Designing an antibody against a Thermoprotei DUF1450 protein

The target is a DUF1450 domain-containing protein from Thermoprotei, possibly a single domain of it. The site is a largely helical surface that mixes aromatic and aliphatic side chains with charged ones, many of them acidic.

Target sequence: MKIKILCSDKYWCYTLSSWVYEVKDLIESEFSDDVEVFEETCSDCEDTQLYINGELVLIGIPSEEGYLLEIIRKYLRSRGTT

The binder is an antibody Fv, with this starting sequence: VH: QVQLQESGAEVMKPGASVKISCKATGYDFTSYNMEWMKQRPGGGLEYIGEISPKYGFTYYNEKFKGKATFTADTSSNTAYMQLSSLTSEDSAVYYCARRESGGIYWGQGTTLTVSS VL: DIELTQSPATLSVTPGDSVSLSCRASQSVSVLLHWYQQKSHEPPRLLIKYASILISGIPSRFSGSGSGTDFTLSINSVETEDFGMYFCGQRFSSPYTFGGGTKLEIK

Structure prediction before any mutation:
Amino acid sequence: MKIKILCSDKYWCYTLSSWVYEVKDLIESEFSDDVEVFEETCSDCEDTQLYINGELVLIGIPSEEGYLLEIIRKYLRSRGTT
Amino acid sequence: QVQLQESGAEVMKPGASVKISCKATGYDFTSYNMEWMKQRPGGGLEYIGEISPKYGFTYYNEKFKGKATFTADTSSNTAYMQLSSLTSEDSAVYYCARRESGGIYWGQGTTLTVSS
Amino acid sequence: DIELTQSPATLSVTPGDSVSLSCRASQSVSVLLHWYQQKSHEPPRLLIKYASILISGIPSRFSGSGSGTDFTLSINSVETEDFGMYFCGQRFSSPYTFGGGTKLEIK
């Protein structure tokens, strides 16, 4: 899967990226998929954003690192069943 | 190979300040936050906070605000923690550490003894 | 702050015994709970990440389970090198916090 971080500023971009890399191994293991993370700068964006496989998952930064994990899990679980 | 080398043991008097260093080798120093932990006798671990060496962003556990100050020198790949207004409660082993997905790397620890 | 309570404080066993160590969080930490071993005069060593994922190079006799607030570290057939301190630590919410530890000692 591809996780894109659309960066509005250095601080929040760095923070969100760090949090994604923290849980990368867990996501790869739990969902049996390789995770590729990349950043794209958006100087005109109001908020840093997170996309998974081209779909917008998050606008802004969660208040805690652990909430990021739960947001990603919720998204991937909603897509991972037939 | 990731290595974190801390400065040597310190013996200090109450009211003094001390600066502990943590030299990083084996990775891009600016790509990861450096964390600091305190371990008092009896084994309890406390997270003090962290610094982003790339941007100088800092986070301090509220318990350590005013006690600890973090800096980083990207030219020497060295992070620093200064402890001010030392008391006997500051006597502990202090660790720097760096996390990544799949692991954590600890420094060897710096023993601080604060005595009259 | 999220408080982690470890029990028992001390566990005295004979090599070959199987043991379980408990860590309870004051609120949910999801699976962002990690287990560390610490021997005398050494920094902590990560054993298990994300409650249940064994770190490469750690013996398979170590395992972890749990999610939310209740977590367990298990050691099947304790070996002499396993004696020391065991800590849990959470990274769900800053400030990151640790349990008070369980001392595993020879009976």

Numbering runs sequentially along each chain rather than following an antibody scheme. Binder residues are marked VH or VL, and all others belong to the target. Each round mutates the current lead, the best design so far, and is judged against it. The structures and binding effects, however plausible, are computed and not measured.

Round 1. Could you say whether VH Ser101 to Arg, together with VL Tyr50 to Leu, is likely to hurt the interaction?

Prediction: Yes, it likely hurts it badly. In the starting design, VH Ser101 in CDR-H3 hydrogen-bonds to the backbone of Tyr21 and Asp25, while VL Tyr50 in CDR-L2 bonds to the backbone of Glu22 and rests against Leu26. The variant has no reliable binding pose. Arginine may be too bulky so near the helix, and leucine lacks tyrosine's hydroxyl, but either mutation could be responsible.

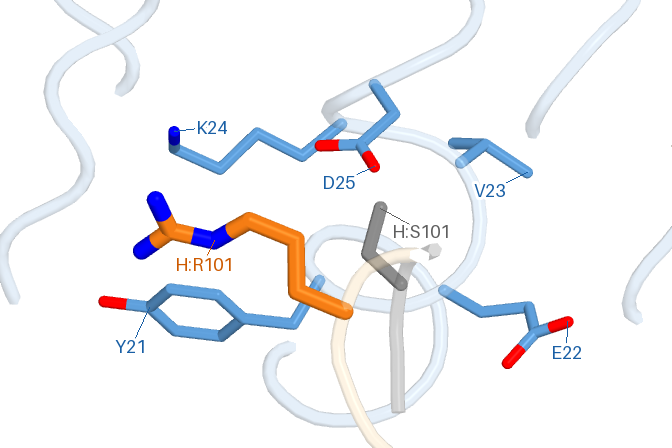
VH Ser101 to Arg, overlaid on the earlier pose beside target residues Tyr21 to Asp25, with the old side chain gray, the new one orange and the target blue. Dashes in these pictures mark polar contacts in a single prediction; the discussion ignores those that don't recur across predictions.

Round 2. Is VH Tyr55 to Asn tolerated without loss of predicted affinity?

Prediction: No, much of it is lost. This CDR-H2 tyrosine lies against Lys10 and Tyr14, and with asparagine the complex cannot be modelled with confidence. A short polar amide probably cannot replace the broad ring that covers these side chains.

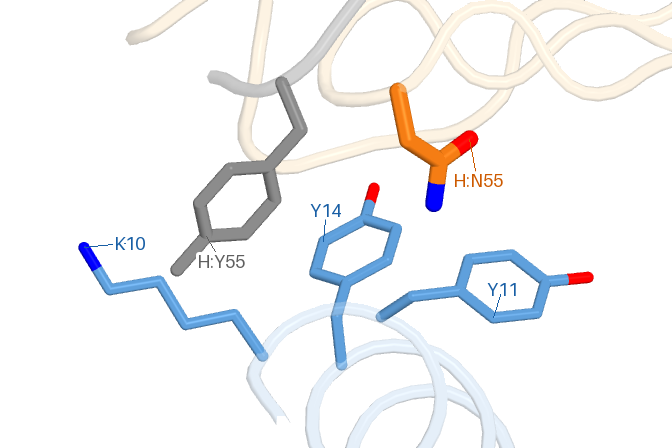
VH Tyr55 to Asn, with target Lys10, Tyr11 and Tyr14.

Round 3. Briefly: VL Arg91 to Val and binding?

Prediction: It impairs it severely. VL Arg91 in CDR-L3 only grazes Glu22 and Glu65, yet valine leaves no convincing pose. Such light contact hardly explains the loss, though a positive charge near these acids may matter even without close pairing.

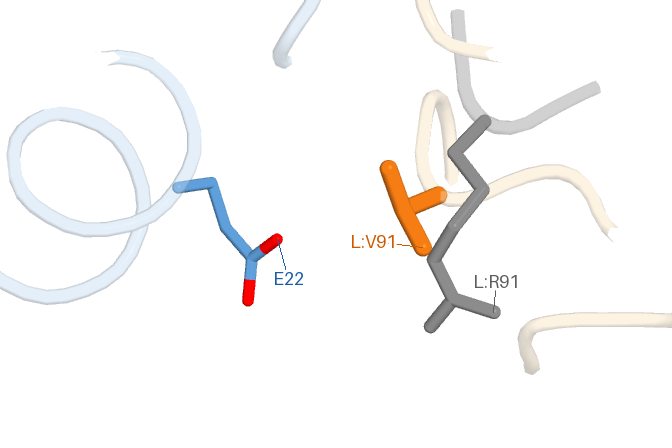
VL Arg91 to Val, with target Glu22.

Round 4. Are VL Ile53 to Thr and VL Leu54 to Ser, made together, likely to hurt the interaction?

Prediction: No, they should actually help. In CDR-L2, VL Ile53 just brushes Leu26 and Ser29, and VL Leu54 has no lasting target contact. Neither replacement engages the target steadily. Elsewhere, VL Tyr96 gains packing against Glu65, while VL Ser93 stops packing against Glu64. Polar residues may suit this edge of the interface better than hydrophobic ones, but the contacts offer no clear explanation. Both mutations pass into the current lead.

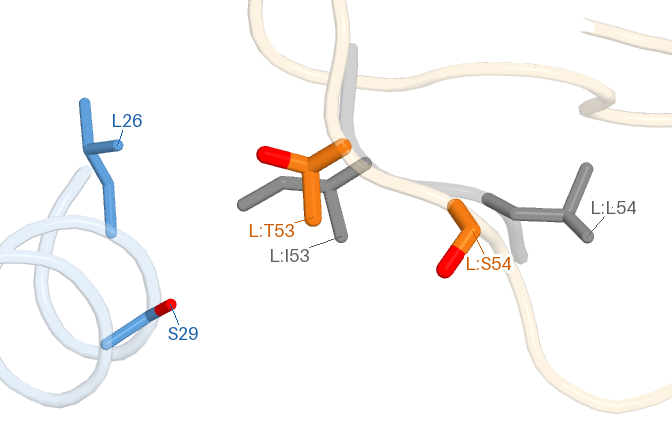
VL Ile53 to Thr and VL Leu54 to Ser, with target Leu26 and Ser29.

Round 5. Is VL Lys49 to Ala tolerated without loss of predicted affinity?

Prediction: No, it falls sharply. Although it is a framework residue, VL Lys49 forms a salt bridge with Asp25, whereas alanine makes no steady contact. VH Glu100 also ends up near Asp25, putting like charges together. A new backbone bond from VH Ser101 to Glu22 and packing of VL Tyr50 against Val23 do not compensate, which suggests that Asp25 needs a positive partner.

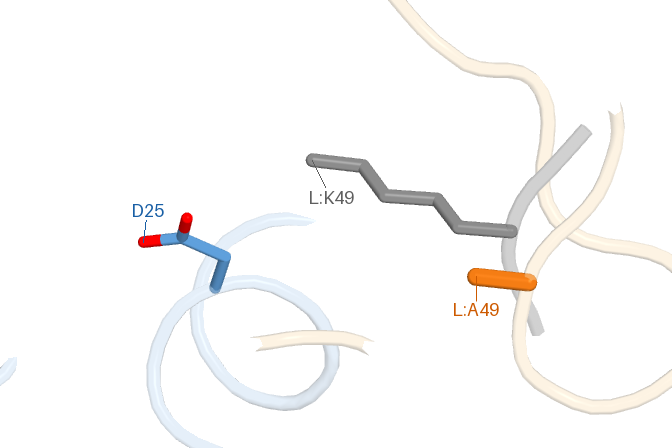
VL Lys49 to Ala, with target Asp25.

Round 6. Briefly: VH Ser52 to Tyr and binding?

Prediction: It has little effect. Serine and tyrosine both pack against Tyr14 from this CDR-H2 position. VH Tyr55 loses its own contact with Tyr14, so the new ring may simply take over a neighbor's job. Hydrogen bonds appear from VL Ser30 to Arg73 and from the VL Ser94 backbone to Glu64, while one from VH Ser101 to Asp25 disappears. The current lead keeps serine.

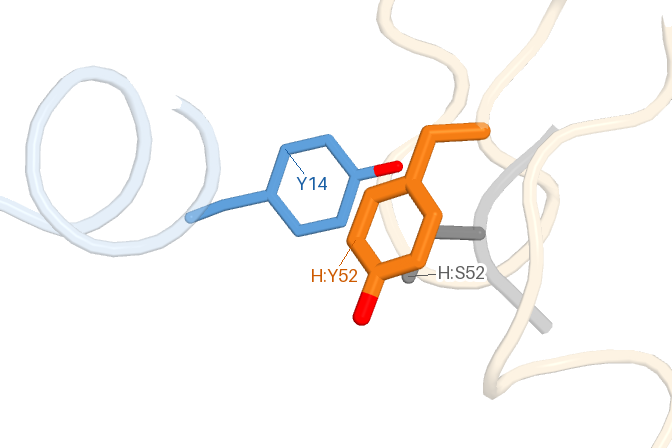
VH Ser52 to Tyr, with target Tyr14.

Round 7. Would VL Ser30 to Tyr, combined with VL Ser93 to Asp, be likely to hurt the interaction?

Prediction: Yes, very much. VL Ser30 in CDR-L1 hydrogen-bonds to Glu70, and VL Ser93 in CDR-L3 to Glu64. With both replaced, no dependable pose emerges. Aspartate could repel Glu64, and tyrosine could crowd the helix bearing Glu70, but their effects cannot be separated.

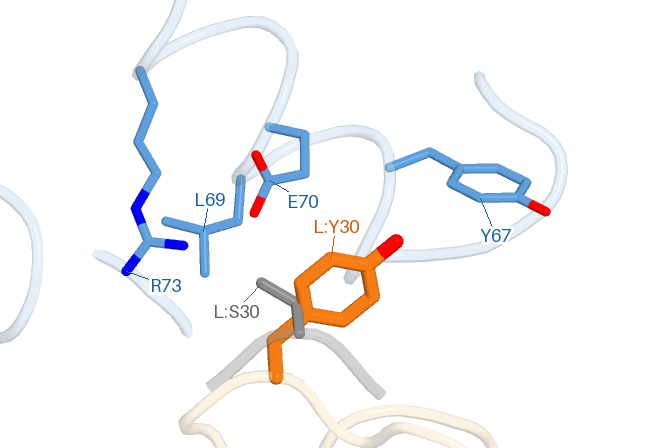
VL Ser30 to Tyr, with target Tyr67, Leu69, Glu70 and Arg73.

Round 8. Are VL Val31 to Thr and VL Ser93 to Gln tolerated together without loss of predicted affinity?

Prediction: No, the loss is large. VL Val31 in CDR-L1 lightly touches Leu26, Leu69 and Arg73, and threonine makes a hydrogen bond to Arg73. Glutamine packs against Glu64 in place of serine's hydrogen bond. The VL Ser94 backbone picks up a bond to Glu64, but VL Tyr96 no longer packs against Glu65. Added polarity beside the leucines or added length beside Glu64 might outweigh the new bonds.

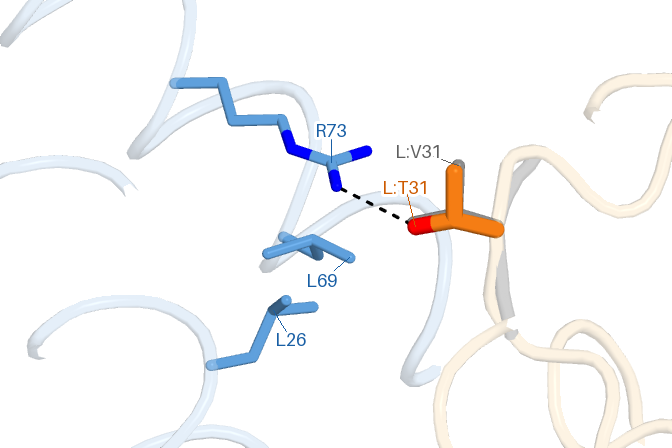
VL Val31 to Thr, with target Leu26, Leu69 and Arg73.

Round 9. Briefly: VL Ser93 to Arg and binding?

Prediction: It impairs it. Arginine replaces serine's hydrogen bond to Glu64 with packing and a salt bridge, which looks like a good trade. However, Glu64 sits in a loop, and pairing with it may repay too little of the cost of ordering a long, flexible side chain. This position seems to prefer something small.

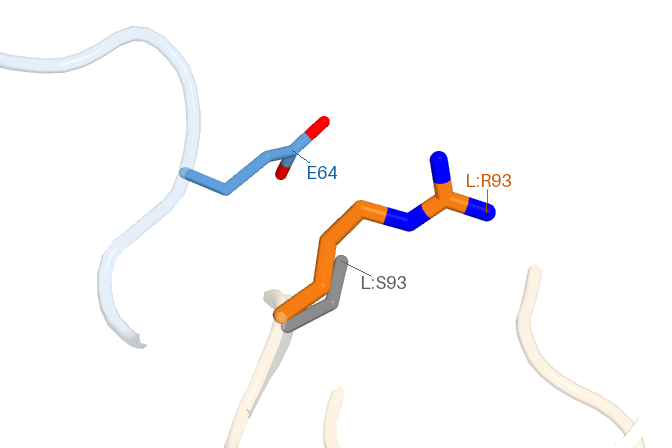
VL Ser93 to Arg, with target Glu64.

Round 10. Could you say whether VL Leu32 to Val is likely to hurt the interaction?

Prediction: Yes, it likely does great harm. VL Leu32 in CDR-L1 makes a hydrophobic contact with Leu69, and the valine variant finds no trustworthy pose. Valine is also nonpolar, but it is shorter and branches nearer the backbone, so it probably cannot fill the same space.

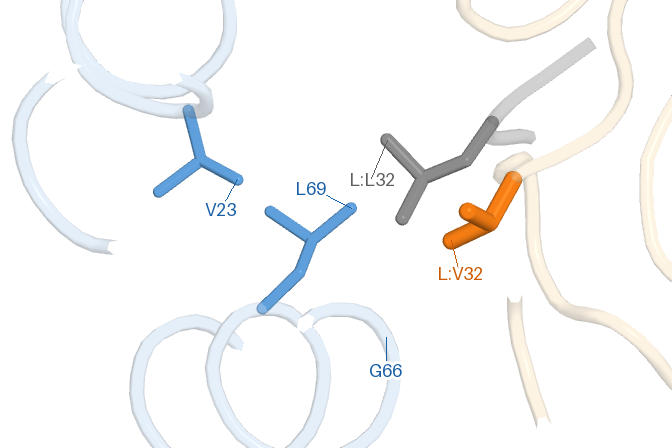
VL Leu32 to Val, with target Val23, Gly66 and Leu69.

Round 11. Is VH Ser52 to Pro tolerated without loss of predicted affinity?

Prediction: Yes, and it even improves. Proline packs against Tyr14, as serine does. Farther away, VH Gly102 gains a backbone-to-backbone hydrogen bond with Glu22, and VL Arg91 packs against that residue. The VH Ser101 bond to Asp25 and the VL Tyr96 packing against Glu65 are lost. Since the larger tyrosine brings no gain here, proline may help by stiffening CDR-H2 while offering a compact surface to the target's ring. It joins the current lead.

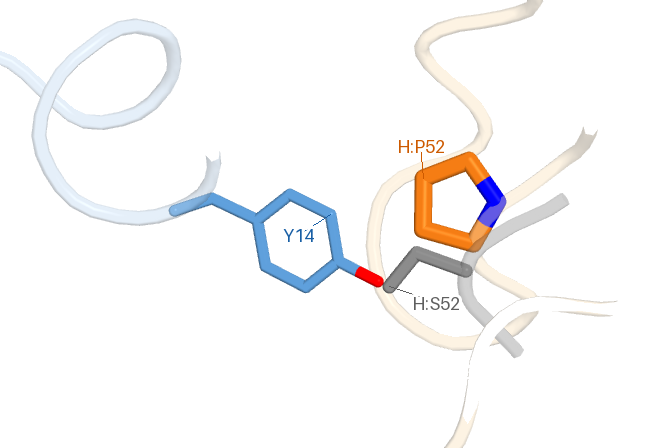
VH Ser52 to Pro, with target Tyr14.

Round 12. Briefly: VH Arg99 to Lys and binding?

Prediction: It weakens it. VH Arg99 in CDR-H3 forms salt bridges with Glu22 and Glu65, whereas lysine merely packs against Glu22. VH Ser101 and VL Tyr50 gain hydrogen bonds to Asp25, but VH Ser101 loses its packing there and its bonds to the target backbone. The charge is unchanged, so arginine's reach and broad, flat guanidinium group probably make the difference.

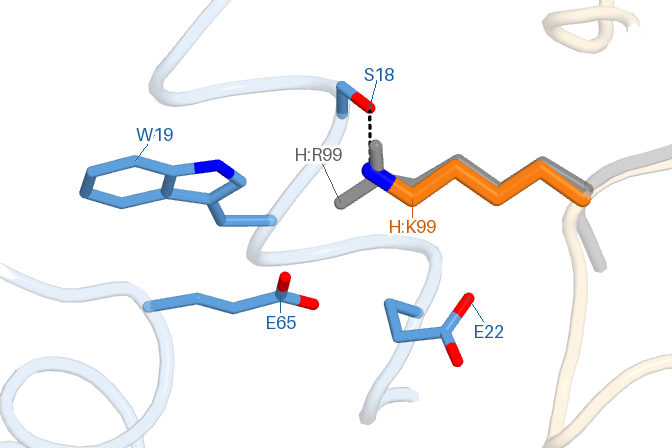
VH Arg99 to Lys, with target Ser18, Trp19, Glu22 and Glu65.

Round 13. Is VH Tyr55 to Ser, along with VL Leu32 to Gly, likely to hurt the interaction?

Prediction: Yes, severely. The pair removes the ring lying against Tyr14 and the side chain meeting Leu69, and no credible pose remains. The damage cannot be apportioned, but it agrees with rounds 2 and 10, where shrinking either residue alone is costly.

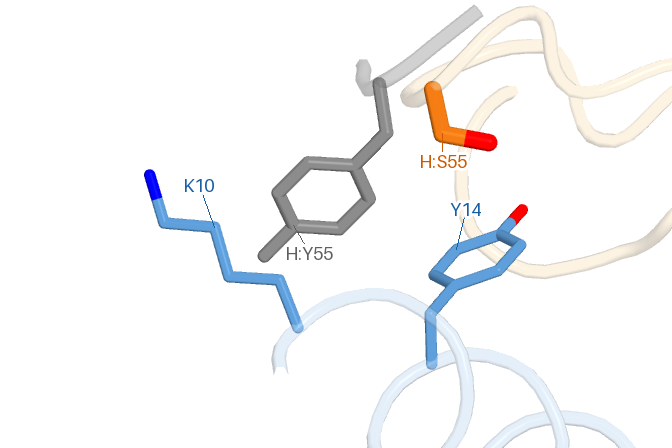
VH Tyr55 to Ser, with target Lys10 and Tyr14.

Round 14. Is VH Glu100 to Gly tolerated without loss of predicted affinity?

Prediction: No, affinity is expected to drop. VH Glu100 in CDR-H3 scarcely contacts Glu22, so removing its charge near an acidic surface might seem helpful. Glycine does bond to Glu22 through its backbone, and VH Arg99 gains packing against Ser18. But VH Ser101 trades its bonds to the backbone of Tyr21, Glu22 and Asp25 for a different arrangement with Glu22 and Asp25. Glycine's flexibility may unsettle the loop that positions this serine.

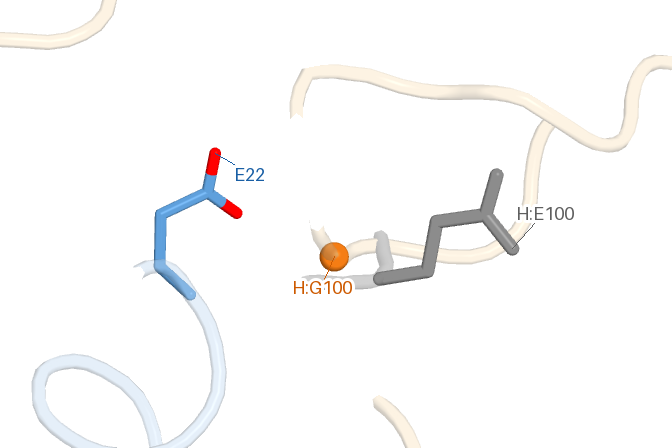
VH Glu100 to Gly, with target Glu22.

Round 15. Briefly: VH Tyr55 to Arg and binding?

Prediction: It impairs it greatly. The tyrosine packs against Tyr14, and arginine yields no well-defined complex. Nearby Lys10 might repel it, but neutral asparagine is also poorly tolerated, so the missing aromatic ring is the likelier common cause.

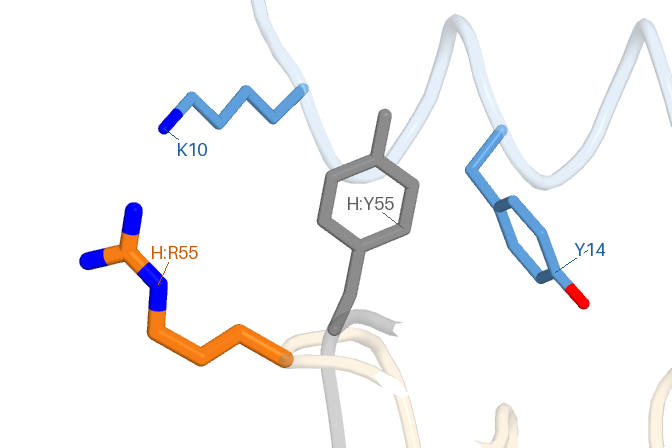
VH Tyr55 to Arg, overlaid on the earlier pose, with target Lys10 and Tyr14.

Round 16. Would VL Arg91 to Leu, together with VL Ser93 to Leu, be likely to hurt the interaction?

Prediction: Yes, by a wide margin. In the current lead, VL Arg91 packs against Glu22 and forms a salt bridge with it, while VL Ser93 touches and hydrogen-bonds to Glu64. The variant cannot be placed reliably on the target. Leucines offer these acids neither charge nor side-chain hydrogen bonds. That fits round 3, although neither mutation is isolated here.

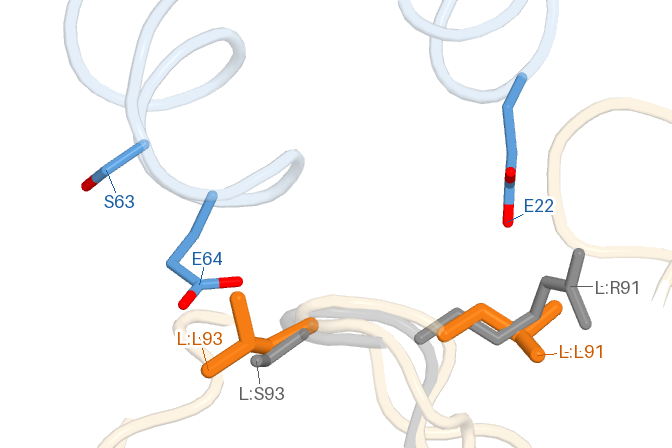
VL Arg91 to Leu and VL Ser93 to Leu, with target Glu22, Ser63 and Glu64.

Round 17. Are VH Pro52 to Ile and VL Ser93 to Ala tolerated together without loss of predicted affinity?

Prediction: Yes, it stays about the same. Isoleucine keeps proline's contact with Tyr14, though VH Asn33 stops packing there. Alanine still touches Glu64, and the VL Ser94 backbone supplies a hydrogen bond as serine's is lost. VH Tyr55 regains contact with Lys10, and VH Ser101 its bond to Asp25. Small size may matter more than the hydroxyl at VL position 93, although the mutations could offset each other. Neither is carried forward.

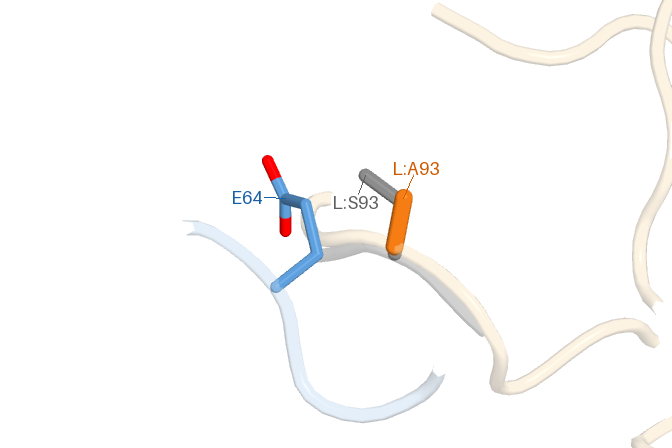
VL Ser93 to Ala, with target Glu64.

Round 18. Briefly: VH Tyr32 to His and binding?

Prediction: It improves it. VH Tyr32 in CDR-H1 has no persistent target contact, whereas histidine both packs against Tyr21 and hydrogen-bonds to it. Its smaller ring, with nitrogens able to donate or accept a bond, probably fits this spot better. VH Ser101 also gains packing against Tyr21, and VL Tyr96 against Glu65. VH Arg99 gives up its salt bridge with Glu65 but keeps Glu22 and adds a hydrogen bond to Ser18. Histidine enters the current lead.

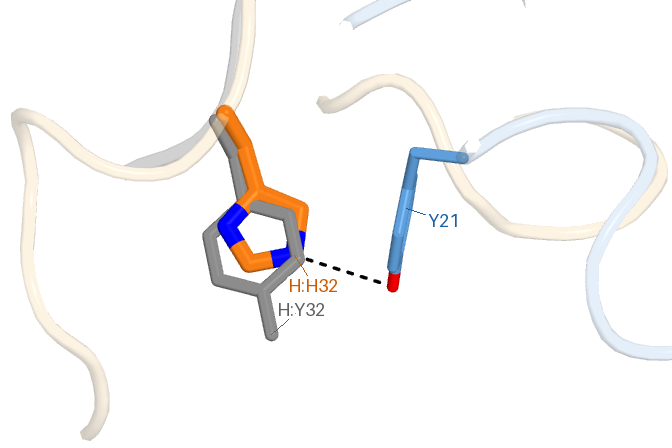
VH Tyr32 to His, with target Tyr21.

The best design overall carries VH Tyr32 to His, VH Ser52 to Pro, VL Ile53 to Thr and VL Leu54 to Ser. It is predicted to bind far better than the starting design, with a confidently modelled interface.

Final sequence: VH: QVQLQESGAEVMKPGASVKISCKATGYDFTSHNMEWMKQRPGGGLEYIGEIPPKYGFTYYNEKFKGKATFTADTSSNTAYMQLSSLTSEDSAVYYCARRESGGIYWGQGTTLTVSS VL: DIELTQSPATLSVTPGDSVSLSCRASQSVSVLLHWYQQKSHEPPRLLIKYASTSISGIPSRFSGSGSGTDFTLSINSVETEDFGMYFCGQRFSSPYTFGGGTKLEIK

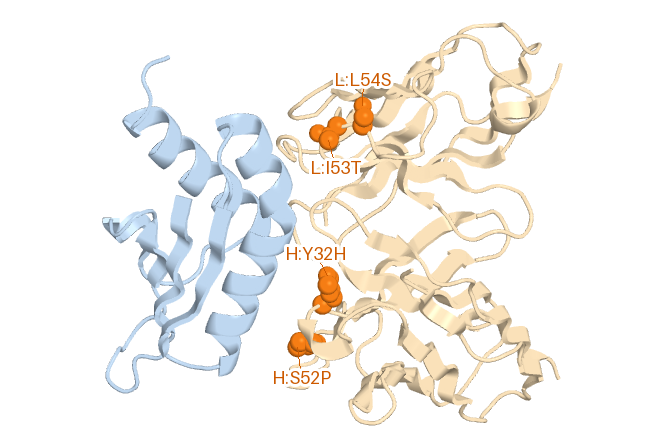
The whole final complex, with the target pale blue, the binder pale orange and the side chains that differ from the start as orange spheres.

For this target, the predictions favor positive partners for the central acids: arginines at VH 99 and VL 91 for Glu22, and lysine at VL 49 for Asp25. Around the target's tyrosines, they favor an aromatic ring at VH 55 and proline at VH 52 against Tyr14, and histidine at VH 32 against Tyr21. Leu69 is best met by a full-length leucine at VL 32, and Glu64 by a small residue at VL 93. The best design also retains VH Asn33, Phe57 and Ser101 and VL Ser30, Tyr50, Phe92 and Tyr96 as contacts, though none is tested alone, and has polar residues at VL 53 and 54.

The predictions argue against removing those positive charges, substituting lysine at VH 99, shrinking the packing residues at VH 55 or VL 32, putting glycine at VH 100, or placing a long side chain at VL 93, even one that makes a salt bridge.